A phenylalanine on a loop marks this site on an immunoglobulin V-set domain-containing protein from the mussel Mytilus galloprovincialis. Our binder has 73 residues in two helices. Every structure and every change in binding here is computed, not measured.

The target: MNTVQTINSFGVIWFSCYVYIIQGEPVWRVNEKVSGYGDNLTLFCLIDDCCTKAAGWIKFDPVYKTIYLDVRNSKNNTSKDKYAATISNTGFSLVIKNIQKEDINIKYSCLYGFEKSRKKILSQSDAFRGKYSK

The starting binder: MEEEEEEELEELIAILLAKMKQFEEFAEMIREILKNNDPEEKEEVREYYYSEKEEFIEETAELLERIEEKMEQ

Modelled complex:
């Protein structure tokens, strides 16, 4: 059998890129950098007209571990000694209390409904200003 | 003010495909969570999944209706 099938994937690749451009996924950022370990660091997931859907936070190291399934739900199993959350009409936050090395350089995602942000590393330079940013 | 919505069929199809991919990735994440978590948490995660699946079904049904309307033009 000498049939060579050439699959033109340029259209599929272009279509996938186009879809990502017009269909925004949630994104999160660090609110304000902190000065060092032991401070409370806040991540903020940007959602217009928030929050009519489940608003969650997940970390990945090396497997997915839920932090909040829905920050609107008062019965979350999340440790209140380590995490807190807030809600506003522009999005929702994750407060990482007493930030330590174990919280840094791992990936976090926010979820809004079934839409997940890309896994993004909370780097040392994202978390800290001054001498600890390196 | 915009009184009418100008939508191209290709854009509606692209939005549908993006939602399907997003839900596929969501479902894969749920499967991994269910493999790695305590039994008590699994029930909560299952309920969460079914709630989001219901929302996905509703949103895609609405998109399909809009696509069908455009195809009739």
């Amino acid at each position: 059998m000498n049939t060579v099938q050439t699959i033109n994937s340029f259209g599929v690749i272009w279509f996938s890129c186009y879809v990502y451009i017009i269909q925004g996924e949630p994104v999160w950022r660090v609110n304000e950098k902190v000065s060092g370990y032991g401070d409370n660091l806040t991540l903020f997931c940007l959602i217009d007209d928030c929050c009519t859907k489940a608003a969650g936070w997940i970390k990945f190291d090396p497997v997915y571990k839920t932090i909040y399934l829905d920050v609107r739900n008062s019965k979350n199993n999340t440790s209140k000694d380590k995490y807190a959350a807030t809600i506003s009409n522009t999005g929702f936050s994750l407060v990482i209390k007493n930030i330590q090395k174990e919280d840094i350089n791992i990936k976090y995602s926010c979820l809004y409904g079934f839409e997940k942000s890309r896994k993004k590393i909370l780097s040392q330079s994202d978390a800290f200003r001054g001498k600890y940013s390196k | 003010m915009e009184e009418e919505e100008e939508e191209e069929l290709e854009e509606l199809i692209a939005i549908l495909l993006a939602k399907m991919k997003q839900f596929e990735e969501f479902a894969e994440m749920i499967r991994e969570i269910l493999k790695n978590n305590d039994p008590e948490e699994k029930e909560e995660v299952r309920e969460y999944y079914y709630s989001e699946k219901e929302e996905f079904i509703e949103e895609t049904a609405e998109l399909l209706e809009r696509i069908e309307e455009k195809m009739e033009q």

That phenylalanine is the target's Phe114. Each variant is made from the best design so far, the template, and compared with it.

## Position 32

On the binder's first helix, Glu32 rests against target Tyr64. With Glu32 to Asn, does the binder become less sticky? Yes, far less, by prediction. No reliable pose emerges; perhaps asparagine is too short to cover the ring.

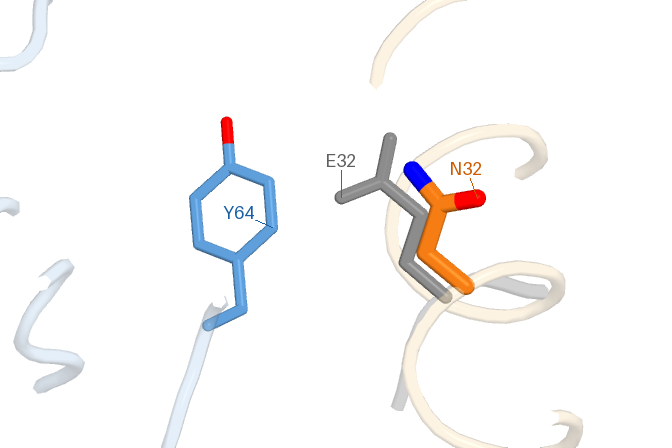
Glu32 to Asn beside target Tyr64, with the old side chain gray, the new one orange and target residues blue. These views use one predicted model apiece and draw its polar contacts as dashes; the text goes by what most predictions agree on, which may be fewer bonds.

## Position 41

Binder Glu41, on the second helix, has no lasting target contact. What's the verdict on Glu41 to Met? Unfavourable, with weaker predicted binding. Methionine only grazes target Thr66 and Asn77, possibly leaving a greasy side chain exposed.

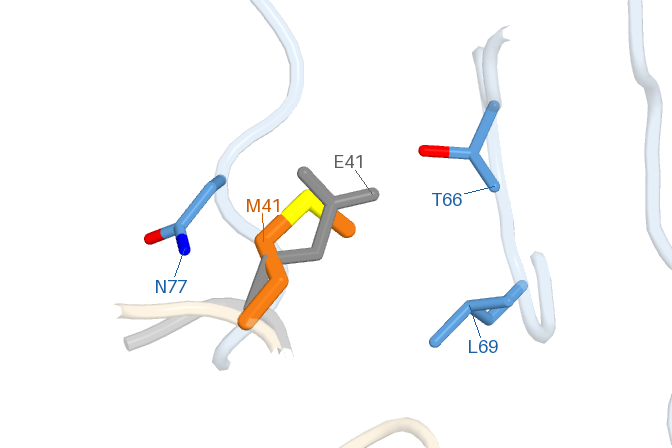
Glu41 to Met near target Thr66, Leu69 and Asn77.

## Positions 22, 41, 45 and 55

Binder Gln22 meets target Phe114 and Glu115, Val45 brushes target Leu69, and Glu41 and Glu55 lack steady partners. Gln22 to His, Glu41 to Ile, Val45 to Leu and Glu55 to Lys: keep or toss? Toss; predicted binding worsens greatly. The placement becomes uncertain, and we cannot single out a culprit.

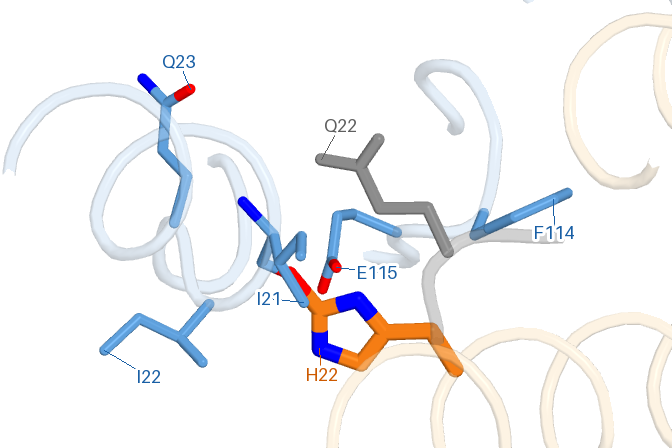
Gln22 to His near target Gln23, Phe114 and Glu115.

## Position 29

Binder Met29 nestles among target Ile58, Tyr64, Leu111 and Lys116. Does Met29 to Val make the binder less sticky? Yes, much less in the model, with no dependable pose. Short, branched valine probably cannot span this patch as flexible methionine does, and it suits helices less well.

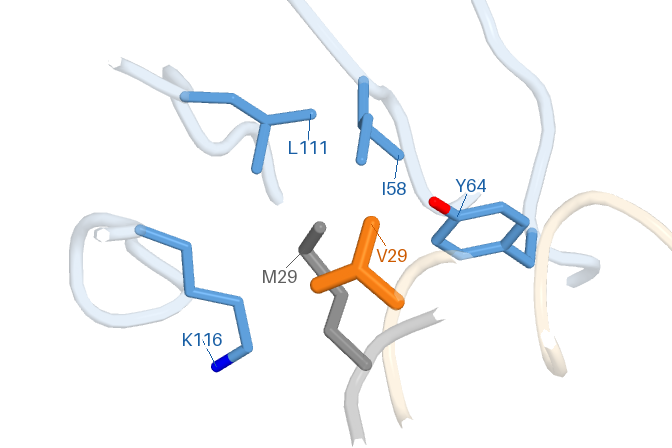
Met29 to Val among target Ile58, Tyr64, Leu111 and Lys116.

## Positions 23, 36, 44 and 52

Binder Phe23 touches target Phe114, and Asn36 skims Val63. Binder Glu44 meets Leu69 and hydrogen-bonds to Asn77, while Glu52 meets Gly113 and bonds to Phe114's backbone. How do we judge Phe23 to Tyr, Asn36 to Leu, Glu44 to Asn and Glu52 to Val? Very unfavourably: predicted binding is far weaker and the pose unresolved. Valine's side chain cannot hydrogen-bond, though that is only one possible cause.

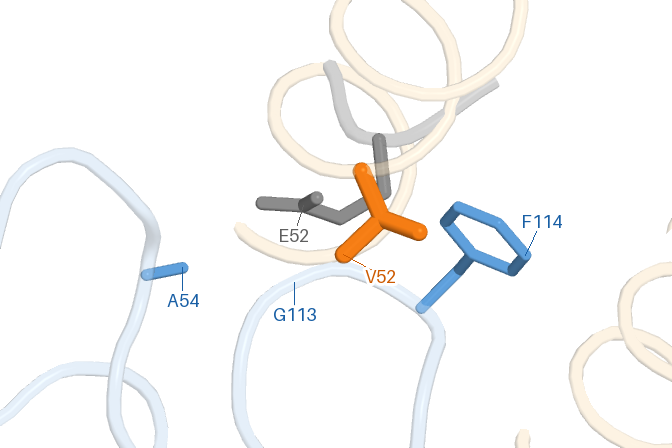
Glu52 to Val near target Ala54, Gly113 and Phe114.

## Positions 48, 51, 52 and 66

Binder Tyr48 leans on target Leu69, Glu52 holds Phe114's backbone, and Ser51 and Arg66 have no steady contacts. Keep or toss Tyr48 to Asn, Ser51 to Glu, Glu52 to Asn and Arg66 to Gln? Keep; predicted binding improves, giving a new template.

Asn48 still meets Leu69, Asn52 bonds to Gly113's backbone, and Gln66 stays unengaged. Glu51 forms a salt bridge with target Arg72, despite the like-charged Asp70 nearby. Binder Val45 settles against Leu69, and Glu55 and Glu59 against Phe114. The helix may fit more snugly, but the credit belongs to the group.

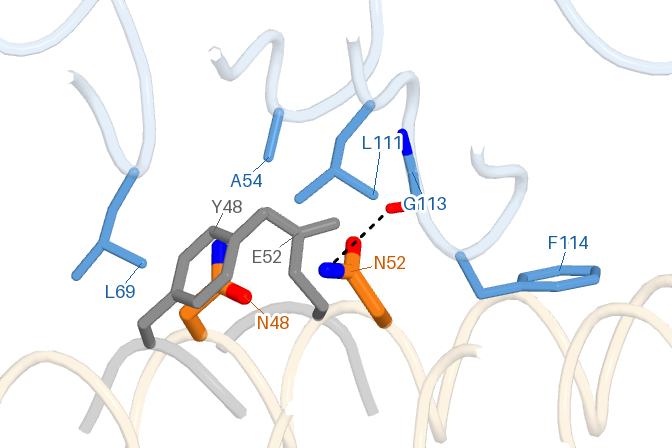
Glu52 to Asn and Tyr48 to Asn near target Leu69, Gly113 and Phe114.

## Position 59

Binder Glu59 pairs with target Lys53 and touches Phe114, close to negatively charged Glu115. Is the Glu59 to Leu variant less sticky? No, it is predicted to be about equally sticky, so the template stays.

Leucine retains the Phe114 contact. Binder Glu55 loses its own, while Lys19 gains a bond to target Gln23's backbone. Shedding a repulsion may offset losing the salt bridge.

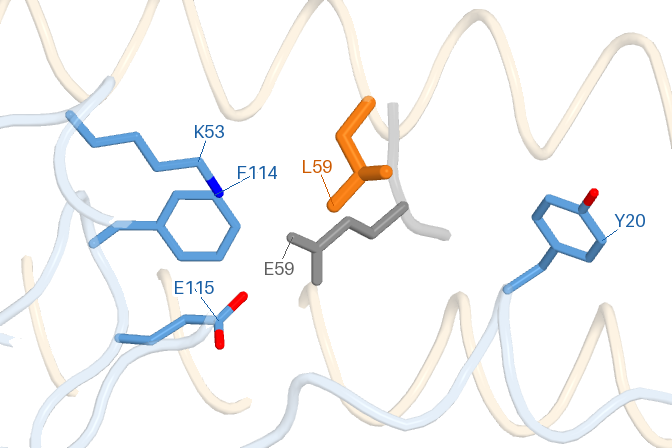
Glu59 to Leu near target Lys53, Phe114 and Glu115.

## Positions 11, 19, 32 and 63

Binder Lys19 forms a salt bridge with target Glu115, Glu32 lies against Tyr64, and Glu11 and Leu63 lack steady partners. What's the verdict on Glu11 to Pro, Lys19 to Gln, Glu32 to His and Leu63 to Met? Strongly unfavourable for predicted binding, with no trustworthy pose. Proline disrupts helices and glutamine lacks lysine's charge; either could contribute.

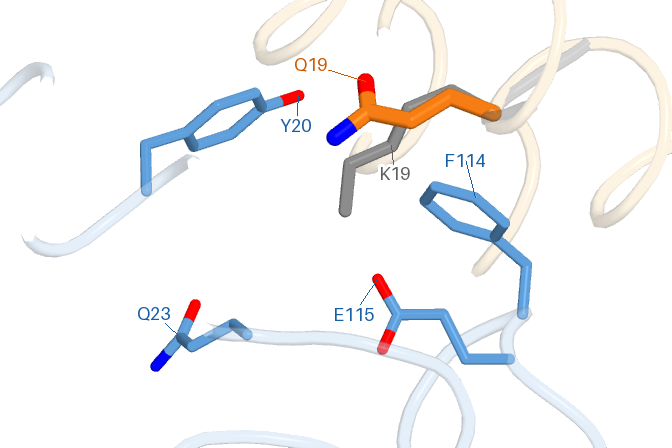
Lys19 to Gln near target Tyr20, Phe114 and Glu115.

## Positions 22, 23, 41 and 59

Binder Gln22, Phe23 and Glu59 all touch target Phe114, while Glu41 grazes Thr66. Gln22 to Arg, Phe23 to Leu, Glu41 to Lys and Glu59 to Asp: worth keeping? No; modelled binding falls sharply and the pose is uncertain. Reshaping three of Phe114's neighbours at once may spoil its enclosure.

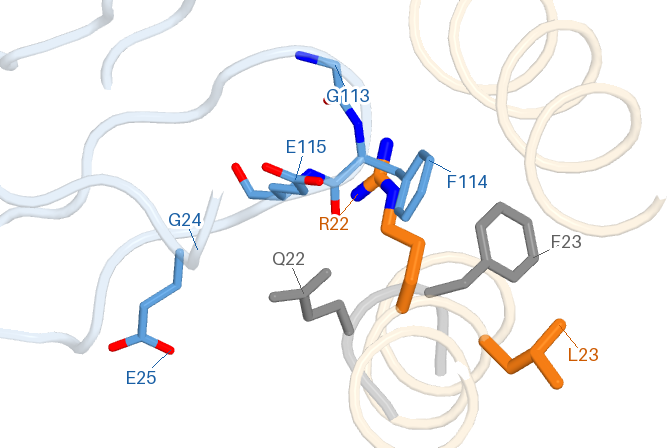
Gln22 to Arg and Phe23 to Leu near target Gly113, Phe114 and Glu115.

## Position 26

Binder Phe26 presses against target Leu111 and Phe114. Does Phe26 to Tyr cost any stickiness? No, the binder is predicted to become stickier, and this is our new template. Tyrosine preserves both contacts, while binder Met29 loses touch with Leu111. No hydrogen bond appears for the added hydroxyl, so the contacts leave the gain unexplained.

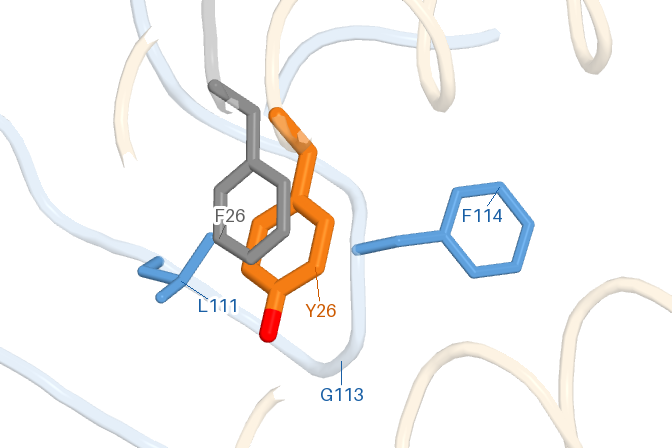
Phe26 to Tyr beside target Leu111, Gly113 and Phe114.

## Position 33

Binder Ile33 sits against target Tyr64 and Thr66. What do we make of Ile33 to Asn? It is neutral: predicted binding is about the same, and Ile33 stays.

Asparagine hydrogen-bonds to both residues, and the pose shifts. Binder Gln22 and Glu25 gain polar contacts with target Lys116, and Met29 trades Ile58 for Leu111. Binder Asn37 and Glu41 lose bonds to Tyr64's backbone and Thr66, respectively. Gains and losses apparently cancel.

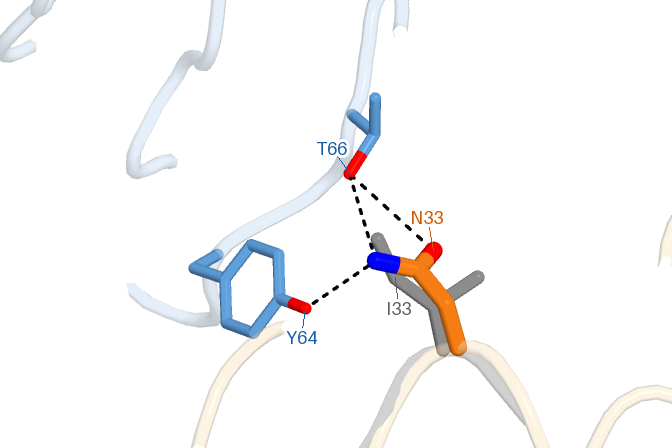
Ile33 to Asn beside target Tyr64 and Thr66.

## Positions 29, 32, 36 and 44

Binder Met29 touches target Ile58, Tyr64 and Lys116, Glu32 meets Tyr64, Asn36 meets Val63, and Glu44 bonds to Asn77. Keep or toss Met29 to Gly, Glu32 to Val, Asn36 to Trp and Glu44 to Ile? Toss; expected binding is far worse, with no convincing placement. Shortening Met29 or Glu32 alone already hurt, so those mutations are plausible suspects.

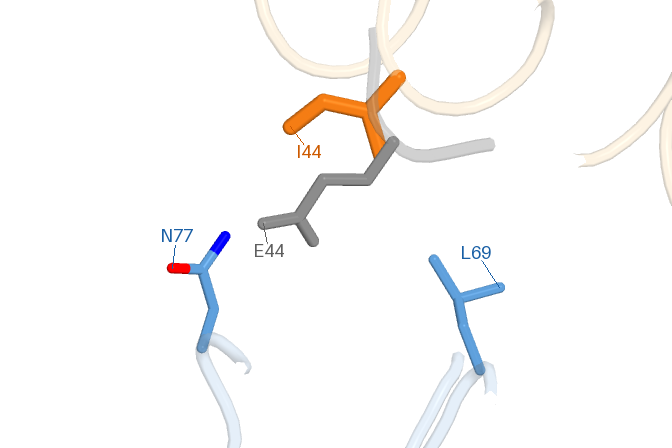
Glu44 to Ile near target Leu69 and Asn77.

## Positions 17, 23, 26 and 59

Binder Phe23, Tyr26 and Glu59 surround target Phe114; Leu17 has no steady contact. With Leu17 to Phe, Phe23 to Lys, Tyr26 to Met and Glu59 to Tyr, is the binder less sticky? Yes, far less by computation, and its pose is unclear. Removing two rings that flank Phe114 is a likely cause, though not isolated here.

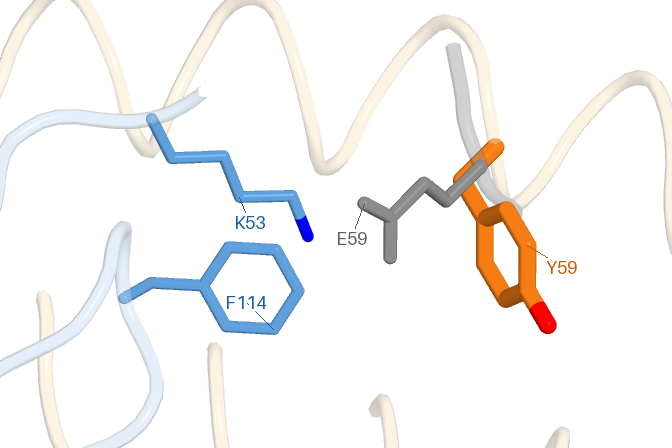
Glu59 to Tyr near target Lys53 and Phe114.

## Positions 18, 22 and 37

Binder Ala18 has no steady partner. Binder Gln22 now touches target Phe114 and bonds to Gly24's backbone, while Asn37, in the binder's loop, bonds to Tyr64's backbone. What's the verdict on Ala18 to Leu, Gln22 to Ala and Asn37 to Met? Favourable: predicted binding improves, and the template takes all three.

The pose shifts. Leu18 brushes target Tyr20, Ala22 still meets Phe114, and Met37 finds no lasting partner. Both backbone bonds vanish, as does binder Glu41's bond to target Thr66. These contacts offer no clear explanation for the improvement.

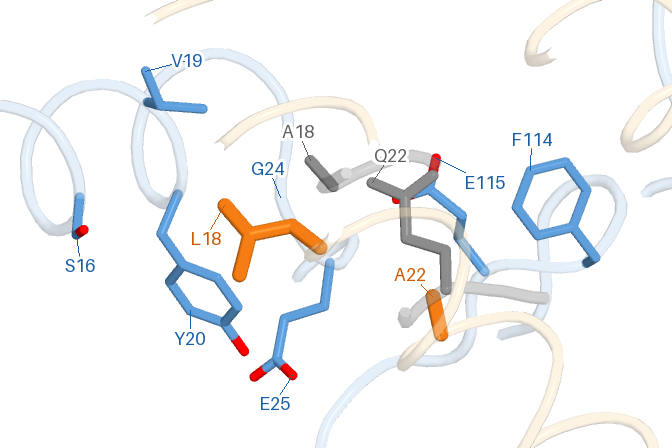
Gln22 to Ala and Ala18 to Leu near target Tyr20, Gly24 and Phe114.

## Position 59 again

Binder Glu59 still pairs with target Lys53 and touches Phe114. Glu59 to Asn: keep or toss? Toss; predicted binding drops steeply, leaving no reliable pose. Leucine was tolerated on an earlier template, so lost charge alone seems insufficient. Asparagine may supply neither the salt bridge nor enough nonpolar surface for Phe114.

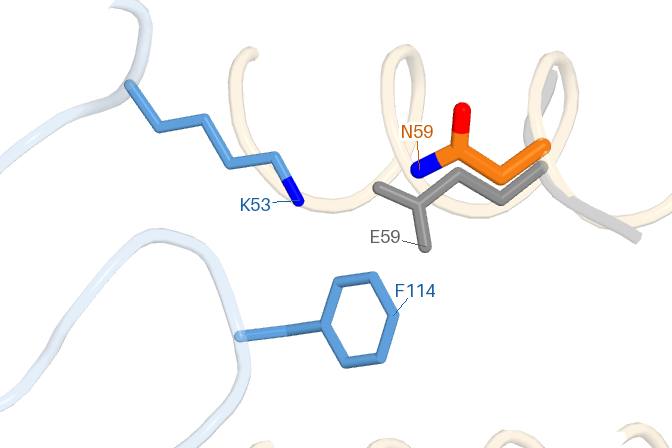
Glu59 to Asn near target Lys53 and Phe114.

## Positions 33, 38 and 58

Binder Ile33 touches target Tyr64 and Thr66, while Asp38 and Glu58 lack steady contacts. Do Ile33 to Asn, Asp38 to Pro and Glu58 to Arg reduce stickiness? Yes, greatly, in the prediction, and the placement is doubtful. Asn33 alone was neutral earlier, so suspicion falls on the loop proline, the charge reversal or the changed template.

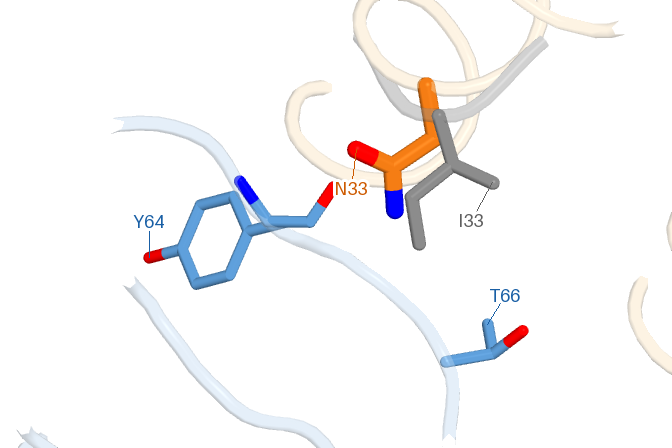
Ile33 to Asn near target Tyr64 and Thr66.

## What the target wants

The best design is the template completed by Leu18, Ala22 and Met37. It is predicted to bind far better than the start, with a confidently modelled interface.

Its sequence: MEEEEEEELEELIAILLLKMKAFEEYAEMIREILKNMDPEEKEEVRENYYENKEEFIEETAELLEQIEEKMEQ

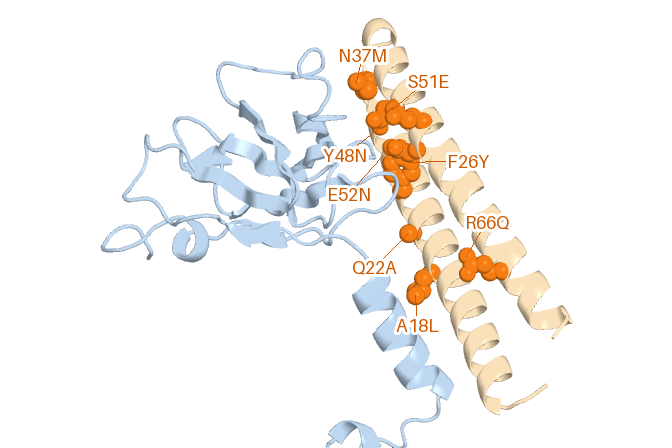
The final complex, target pale blue and binder pale orange, with side chains that differ from the start as orange spheres.

The predictions favor enclosing target Phe114 with the binder's aromatic Phe23, Tyr26 and Phe56, alongside small Ala22. At binder position 59, glutamate works, and leucine did earlier. Beside target Tyr64, they favor long side chains such as binder Met29 and Glu32, while position 33 has accepted isoleucine or asparagine.

The favored design also uses binder Asn48 and Asn52 to bond to the backbone of target Leu69 and Gly113, and pairs binder Lys19 and Glu51 with target Glu115 and Arg72, though none was tested alone. The predictions argue against shortening binder positions 29 or 32, placing methionine at 41 or asparagine at 59, and replacing the rings around Phe114 with nonaromatic side chains, although that last warning rests on combined mutations.